Redesigning a minibinder against a DUF4833 domain-containing protein

The target is a DUF4833 domain-containing protein from Bacteroidota.

Target sequence: MNTLQLTSLLFRVAIFSMTISACNSPVLLKWNPESFSDNSDVEIICDASEGNKDLLNYPGDVFVHLGVITNKSKNKDDWQYVKFKWGSREPEAKTIPAGKNKWKYKIKNIRNFFQVPNDEQIKSIAVLFRSGACIDIYCKVLRNSDGSNMYIPVNYEAAVTNK

Starting binder sequence: QKQQIKQLAEQLQQQIQNIEQQPPAPPNDNPDQPPSAEQQAKSMQKILKKLQQKVKNDPDGSKDPELRRMLRMLERMLKRLERKIRRQQ

Structure prediction before any mutation:
């Protein structure tokens, strides 16, 4: 008589448990707005208590290293239009502290920032946060826990069709 | 200072472990892209050689058996890392 109700209750409990776990997790990388086009501004916030933790408790200035993945990129490691030279301390690349182990960086008008030609599609922003203190090419670098680089999707449908 | 050398040695140990966890990636020669794991390991070898030189030239450090053990361990870890990276490429 109530077999369907019992299975529905068990299904709801399982779903509830999954959402609770997701809400409690700290987030390595956030961005605002959550969805944006290649003409938008975006603010990126990292949390070094997550990921590979390479910047955990780092006391110095933190800088970004940025590029894009476009329709001309050969793979996700083929960063195009890279903005800054590796290891440099250019003032424009410097992040702003955003709390303990957190740094933020704002990009104004993504296509203009990277100087991507209008006929080239931007698929994602490739981003690293690195120590300002580097020895040779060695810097501390915040990445995912598996060591892979971080990428932020760009809504290319909105950008392409925004006539 | 001997304590500064020890702190940098501890940093190198952590970084070797971080590089070992990175997924395989094709090598890149583009200076604008982030350094590959191979390039990072070569940079760490240069740093280790400089630390070894500083310890050799420091009368207190050259006689510290704990510091010598740390530097030998780092050298072995880097050699293992370089072999692992080569096998993955």
């Amino acid at each position: 008589m109530n077999t369907l109700q019992l299975t529905s209750l068990l299904f709801r409990v399982a779903i509830f448990s999954m959402t609770i776990s997701a809400c409690n997790s700290p987030v390595l990388l956030k961005w605002n707005p959550e969805s944006f086009s290649d003409n938008s501004d975006v603010e990126i916030i990292c949390d070094a208590s997550e990921g590979n933790k390479d910047l955990l408790n780092y006391p110095g200035d933190v800088f970004v290293h940025l590029g894009v993945i476009t329709n001309k990129s050969k793979n996700k490691d083929d960063w195009q239009y890279v903005k800054f030279k590796w290891g440099s301390r250019e003032p424009e690349a410097k992040t702003i502290p955003a709390g303990k182990n957190k740094w933020k960086y704002k990009i104004k008008n993504i296509r203009n920032f990277f100087q991507v030609p209008n006929d080239e599609q931007i698929k994602s922003i490739a981003v690293l946060f690195r120590s300002g203190a580097c020895i040779d090419i060695y810097c501390k670098v915040l990445r995912n826990s598996d060591g892979s680089n971080m990428y932020i999707p760009v809504n290319y449908e909105a950008a392409v069709t925004n006539k | 200072q001997k304590q500064q050398i020890k702190q940098l040695a501890e940093q190198l140990q952590q970084q070797i472990q971080n590089i070992e966890q990175q997924p395989p990636a094709p090598p890149n020669d583009n200076p604008d892209q982030p350094p590959s794991a191979e390039q990072q390991a070569k940079s760490m070898q240069k740093i280790l050689k400089k630390l070894q030189q500083k310890v050799k030239n420091d009368p207190d450090g050259s006689k510290d058996p704990e510091l010598r053990r740390m530097l030998r361990m780092l050298e072995r870890m880097l050699k293992r890392l370089e072999r692992k990276i080569r096998r993955q490429q």

All structures and binding effects described here are computed predictions, not measurements.

Is P34N worth making? The binder's Pro34 sits in a loop, nestled against the target's His65, Trp79, Trp86 and Leu128. Probably not: binding is predicted to fall sharply. The variant has no reliably modelled position on the target, so its contacts are unknown. A polar, more flexible asparagine is likely a poor substitute for a rigid ring among aromatic and aliphatic side chains. The starting design remains the template, the best design so far and the one on which the next variant is built.

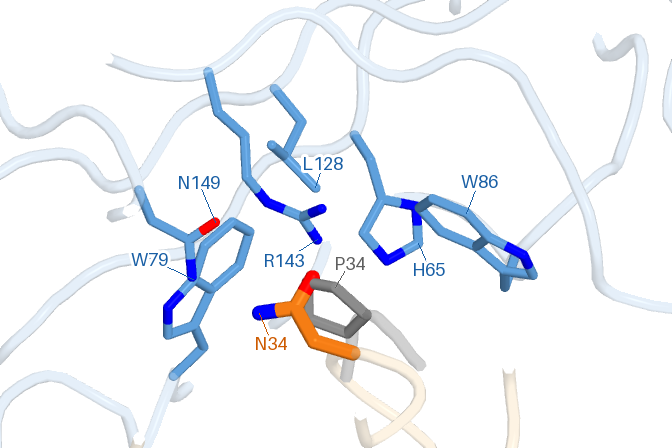
P34N laid onto the template's pose, with the old side chain in gray, the new one in orange and target residues, including His65, Trp79, Trp86 and Leu128, in blue. The close-ups each come from a single predicted structure, whose polar contacts are dashed; a bond that most other predictions lack is treated as absent in the text.

Is P35T a neutral change as far as binding goes? This neighbouring loop proline lies against the target's Trp86 and Ile137. No, it is predicted to be highly detrimental, and Pro35 stays. No trustworthy bound arrangement emerges. Proline restricts the backbone and offers a nonpolar ring that sits well on tryptophan, and threonine may fail to replace either feature.

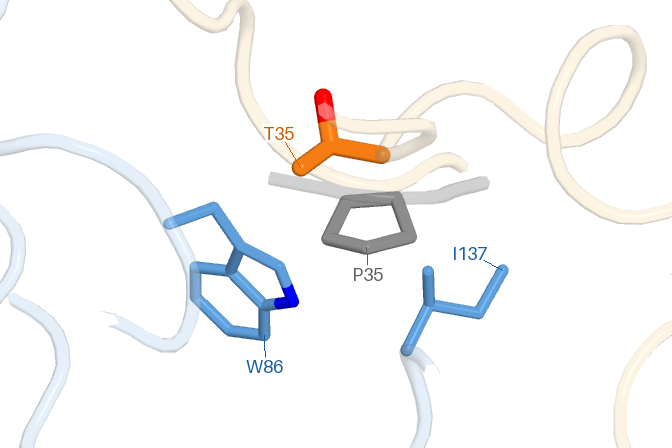
P35T beside the target's Trp86 and Ile137.

Does Q39R/M44Q weaken or strengthen the association with the target? Both positions are in the binder's second helix, where Gln39 grazes the target's Ile137 and Met44 rests on its Tyr138. The pair is predicted to strengthen it, and this variant becomes the template. Arg39 now leans on Ile137, while Gln44 only brushes Tyr138. Arginine's long hydrocarbon stem may cover the isoleucine better, but the replacements arrive together, so neither can take the credit.

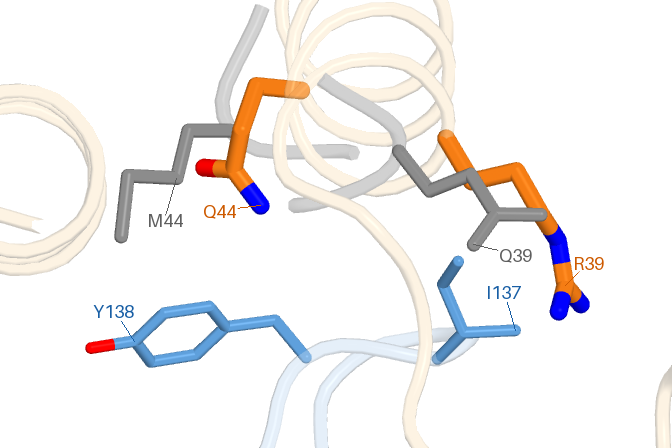
Q39R/M44Q with the target's Ile137 and Tyr138.

If Q33E/P34A went into the binder, would the complex be more or less stable? In the binder's loop, Gln33 hydrogen bonds to the backbone of the target's Trp79, and Pro34 meets its His65, Trp79, Trp86 and Leu128. Much less stable, according to the prediction, so the template is unchanged. The variant cannot be placed with any certainty. Losing Pro34 is a plausible cause, given P34N, although the new negative charge at position 33 could also contribute.

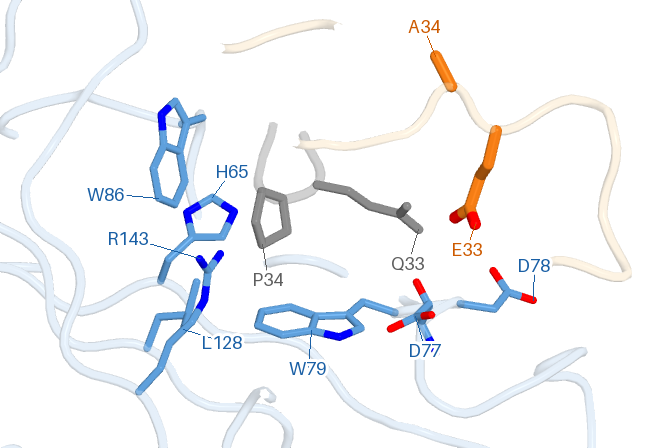
Q33E/P34A laid onto the template's pose, near the target's His65, Asp77, Trp79, Trp86 and Leu128.

What effect does E75D have on affinity? Glu75, in the binder's fourth helix, has no lasting contact with the target. No discernible effect is predicted, and the replacement is not kept. Asp75 also stays clear of the target, which probably explains why a shorter acid makes little difference. Elsewhere, the binder's Pro26 picks up a contact with the target's Asp77, without evident benefit.

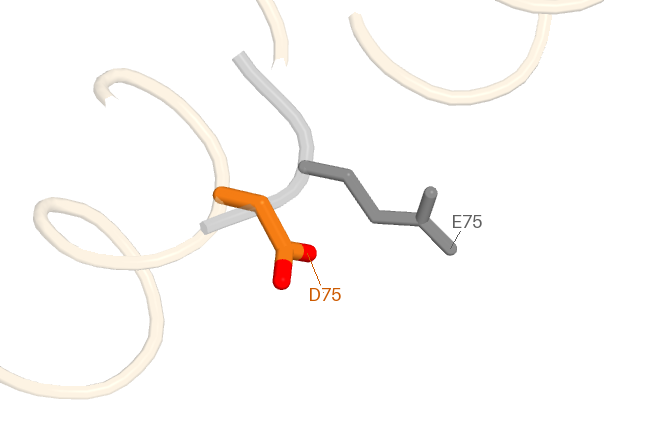
E75D, with no target residue close enough to be drawn.

Is the interaction likely to be reinforced by I47L? Ile47, in the binder's second helix, sits against the target's Ile135. No, predicted binding is left about as it is, and the template keeps isoleucine. Leu47 touches the same Ile135, suggesting that this hydrophobic contact tolerates a change in side-chain branching.

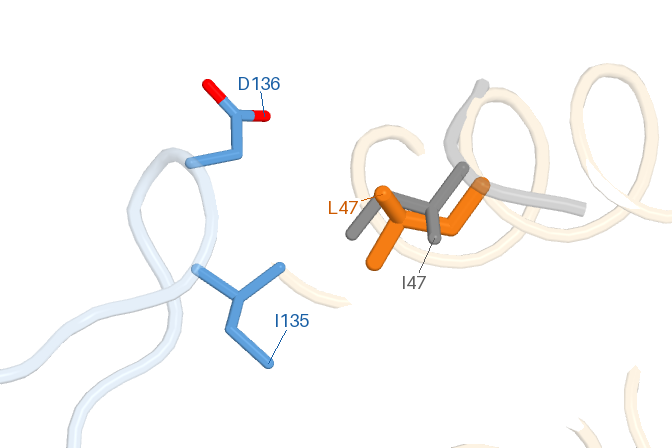
I47L next to the target's Ile135 and Asp136.

Would R39Q/I47V be worthwhile? On the binder's second helix, Arg39 rests against the target's Ile137 and Ile47 against its Ile135. Not for binding: little change is expected, and neither replacement is carried forward. Val47 still reaches Ile135, while the restored Gln39 only skims Ile137. This hints that Arg39 is dispensable, though the accompanying valine prevents a clean test.

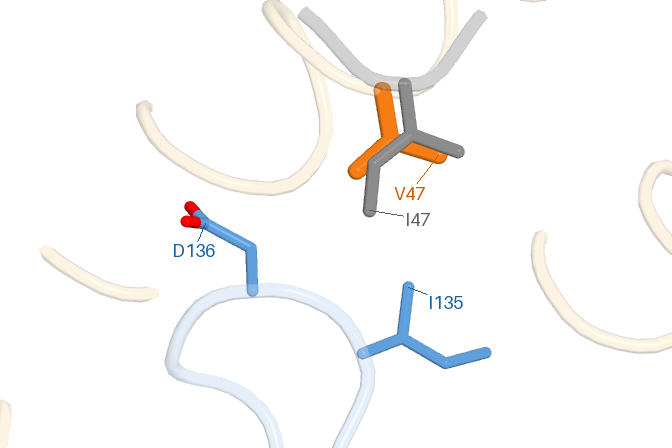
The I47V replacement with the target's Ile135 and Asp136.

Is N18W neutral for binding? Asn18, in the binder's first helix, hydrogen bonds to the target's Asp54 and Tyr138. No, the computed effect is severely harmful, and Asn18 is retained. The modelling finds no convincing way to seat this variant. Tryptophan is much bulkier and cannot reproduce the amide's pairing of donor and acceptor, so it probably disrupts the hydrogen bonds and crowds a polar site.

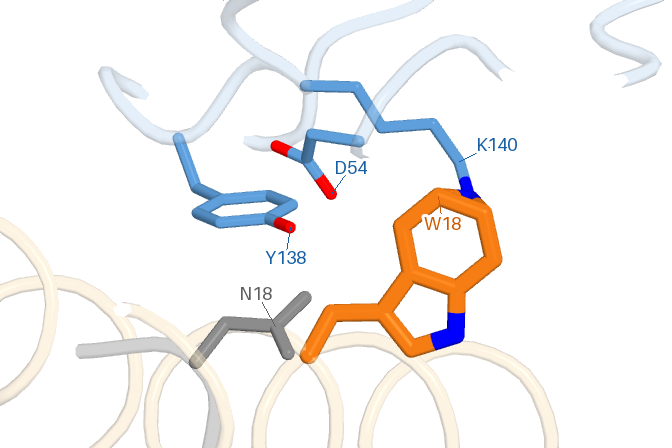
N18W among the target's Asp54, Tyr138 and Lys140.

Does L8T weaken or strengthen the association? Leu8 belongs to the binder's first helix and does not consistently touch the target. It does neither in the prediction, so the template stands. Thr8 forms no persistent contact either, and the position seems peripheral enough to accept a smaller, more polar residue.

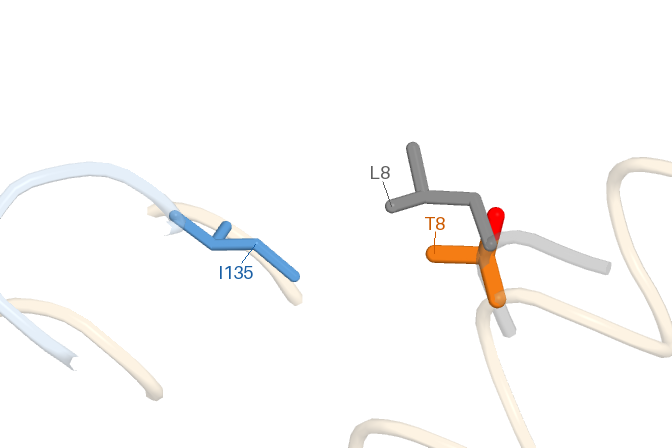
L8T with the target's Ile135.

With L8M at that same first-helix position, where leucine has no regular target partner, would the complex be more or less stable? About equally stable, as modelled, and Leu8 again stays. Methionine finds no lasting partner, although the binder's Pro26 once more meets the target's Asp77. Together, the threonine and methionine variants suggest that binding depends little on this side chain.

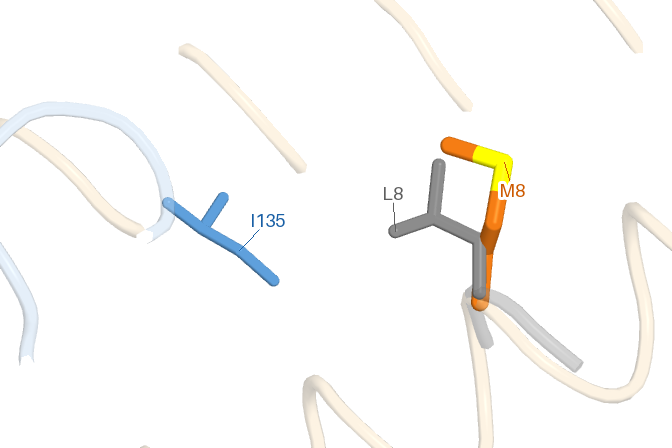
L8M with the target's Ile135.

How does P35A affect affinity? It removes the binder's loop proline that lies on the target's Trp86 and Ile137. Predicted affinity drops steeply, and the variant is set aside. Its bound position is too uncertain to read contacts from. Since small, nonpolar alanine fares badly just as threonine does, the likely requirement is proline itself, for its ring, its hold on the backbone or both.

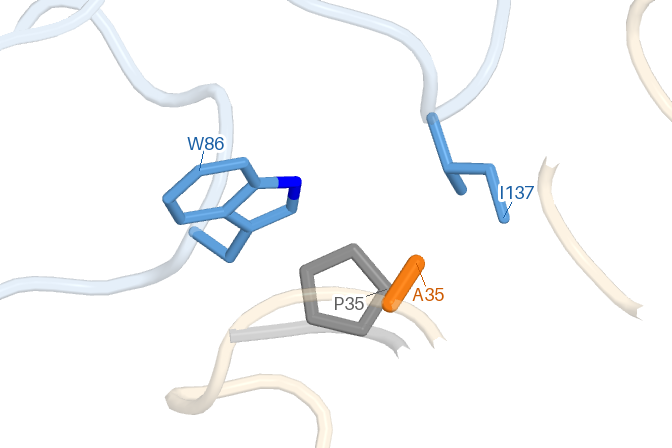
P35A beside the target's Trp86 and Ile137.

Is Q15N likely to reinforce the interaction? Gln15, in the binder's first helix, lies against the target's Tyr138. Yes, the interaction is predicted to be reinforced, and this variant becomes the template. Asn15 keeps the Tyr138 contact, and the gains appear elsewhere. The binder's Gln33 now rests on the target's Trp79, while its Gln44 settles against Tyr138 and hydrogen bonds to the backbone of the target's Ile135. Shortening the side chain by one carbon may let the binder sit more snugly.

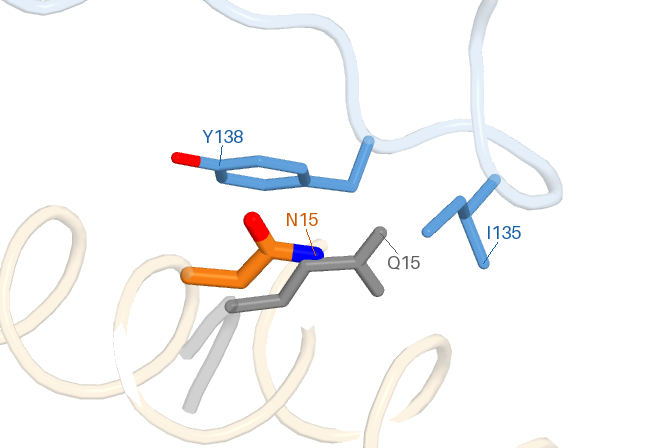
Q15N near the target's Ile135 and Tyr138.

Is there anything to gain from S43G? Ser43, in the binder's second helix, hydrogen bonds to the target's Asp136 and fits against both that residue and Ile137. Probably not: a large loss of binding is predicted, so serine stays. Gly43 has no dependable contact with the target. The binder also loses Gln11's contact with the target's Ile135, Asn18's hydrogen bond to its Tyr138 and Gln44's bond to the Ile135 backbone. A new hydrogen bond from the binder's Asn15 to Tyr138 evidently does not compensate. The serine hydroxyl may hold this region in register, and glycine could also loosen the helix.

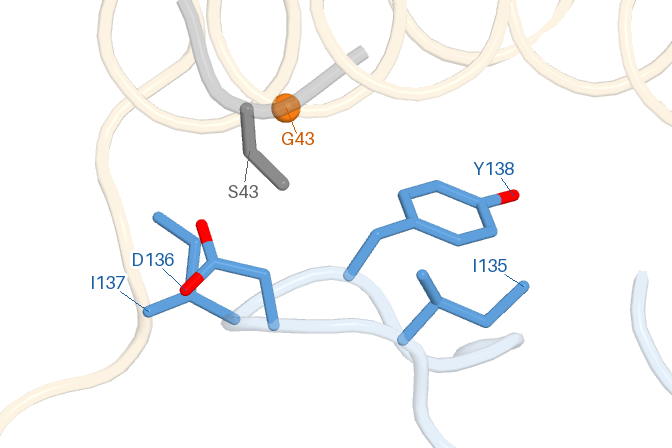
S43G with the target's Ile135, Asp136, Ile137 and Tyr138.

Is Q21F/D32Y a neutral change? Gln21, in the binder's first helix, just brushes the target's Asp146, while Asp32 in the binder's loop touches the target's Val82 and makes a backbone hydrogen bond to its His65. Yes, it is predicted to be neutral, and the pair is not adopted. Phe21 lies on the target's Ser145. Tyr32 preserves both of aspartate's interactions and also reaches the target's Phe84 and Lys85. A backbone bond can survive a change of side chain, which may explain the tolerance, but the contacts do not explain why the extra packing brings no gain.

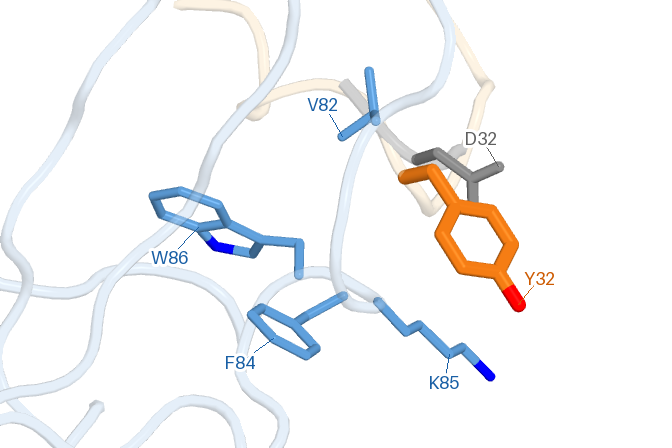
The D32Y replacement with the target's Val82, Phe84, Lys85 and Trp86.

Does Q33L weaken or strengthen the association? The binder's loop residue Gln33 rests on the target's Trp79 and hydrogen bonds to its backbone. It strengthens the modelled association, and the variant becomes the template. Leu33 gives up the hydrogen bond but stays against Trp79. A nonpolar side chain probably suits the tryptophan better, and a hydrogen bond that competes with water may have been worth little.

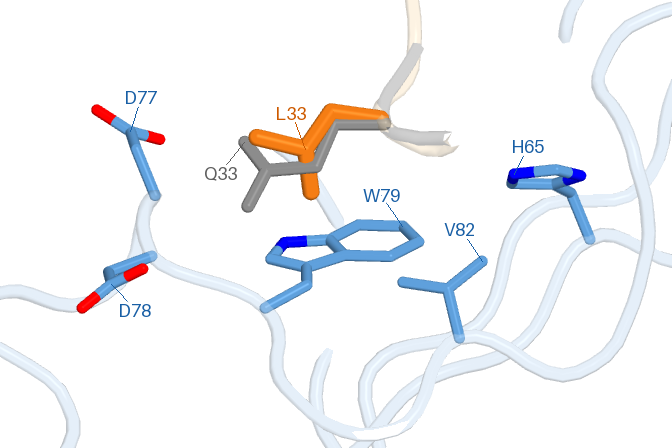
Q33L near the target's His65, Asp77, Asp78, Trp79 and Val82.

If P34K went into this template, would the complex be more or less stable? Pro34, in the binder's loop, still sits among the target's His65, Trp79, Trp86 and Leu128. Far less stable is the prediction, and proline is kept. No credible bound structure results. Lysine is long, flexible and charged, a likely mismatch for this largely nonpolar site. The asparagine and alanine variants also fit a need for a compact, rigid ring here.

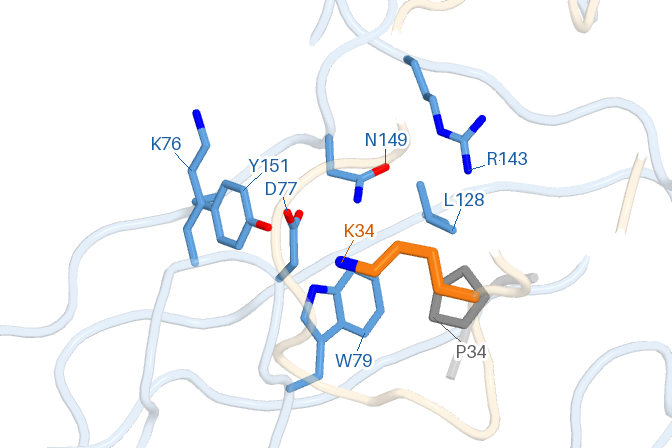
P34K laid onto the template's pose, near the target's Asp77, Trp79, Leu128 and Arg143.

The best design overall carries Q15N/Q33L/Q39R/M44Q. It is predicted to bind far better than the starting design, and its interface is modelled with confidence.

Final binder sequence: QKQQIKQLAEQLQQNIQNIEQQPPAPPNDNPDLPPSAERQAKSQQKILKKLQQKVKNDPDGSKDPELRRMLRMLERMLKRLERKIRRQQ

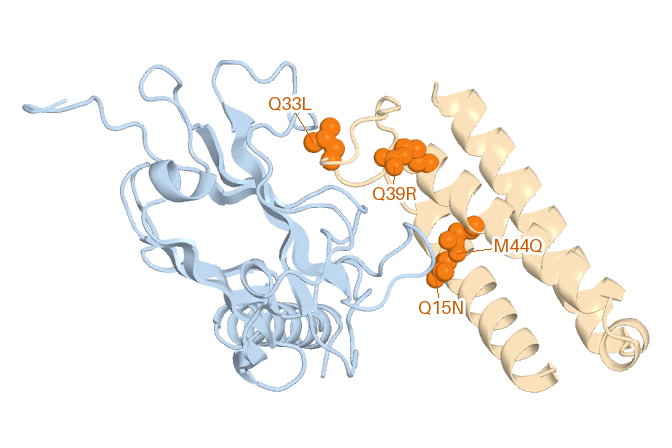
The whole final complex, with the target in pale blue, the binder in pale orange and the side chains of Q15N/Q33L/Q39R/M44Q as orange spheres.

Against this target, the predictions favor a binder loop that is rigid and nonpolar where it meets the tryptophans. That means Pro34 among the target's His65, Trp79, Trp86 and Leu128, Pro35 against its Trp86 and Ile137, and leucine rather than glutamine at position 33 beside its Trp79.

On the binder's helices, they favor compact polar residues: Asn15 against the target's Tyr138, Asn18 bonding to its Asp54 and Tyr138, and Ser43 bonding to its Asp136. Arg39 and Gln44 are favored as a pair, with their separate contributions unresolved. Binder position 47 accepts isoleucine, leucine or, in a paired variant, valine against the target's Ile135. The binder's Lys46 forms a salt bridge with the target's Asp136, and its Pro23 lies on the target's Gly147 and Ser148, but no variant tests either.

The changes to avoid, on these predictions, are replacing Pro34 or Pro35, putting a bulky aromatic at binder position 18 and stripping Ser43 down to glycine. Little is expected from replacements at binder positions 8 and 75, or from adding aromatic rings at 21 and 32 together.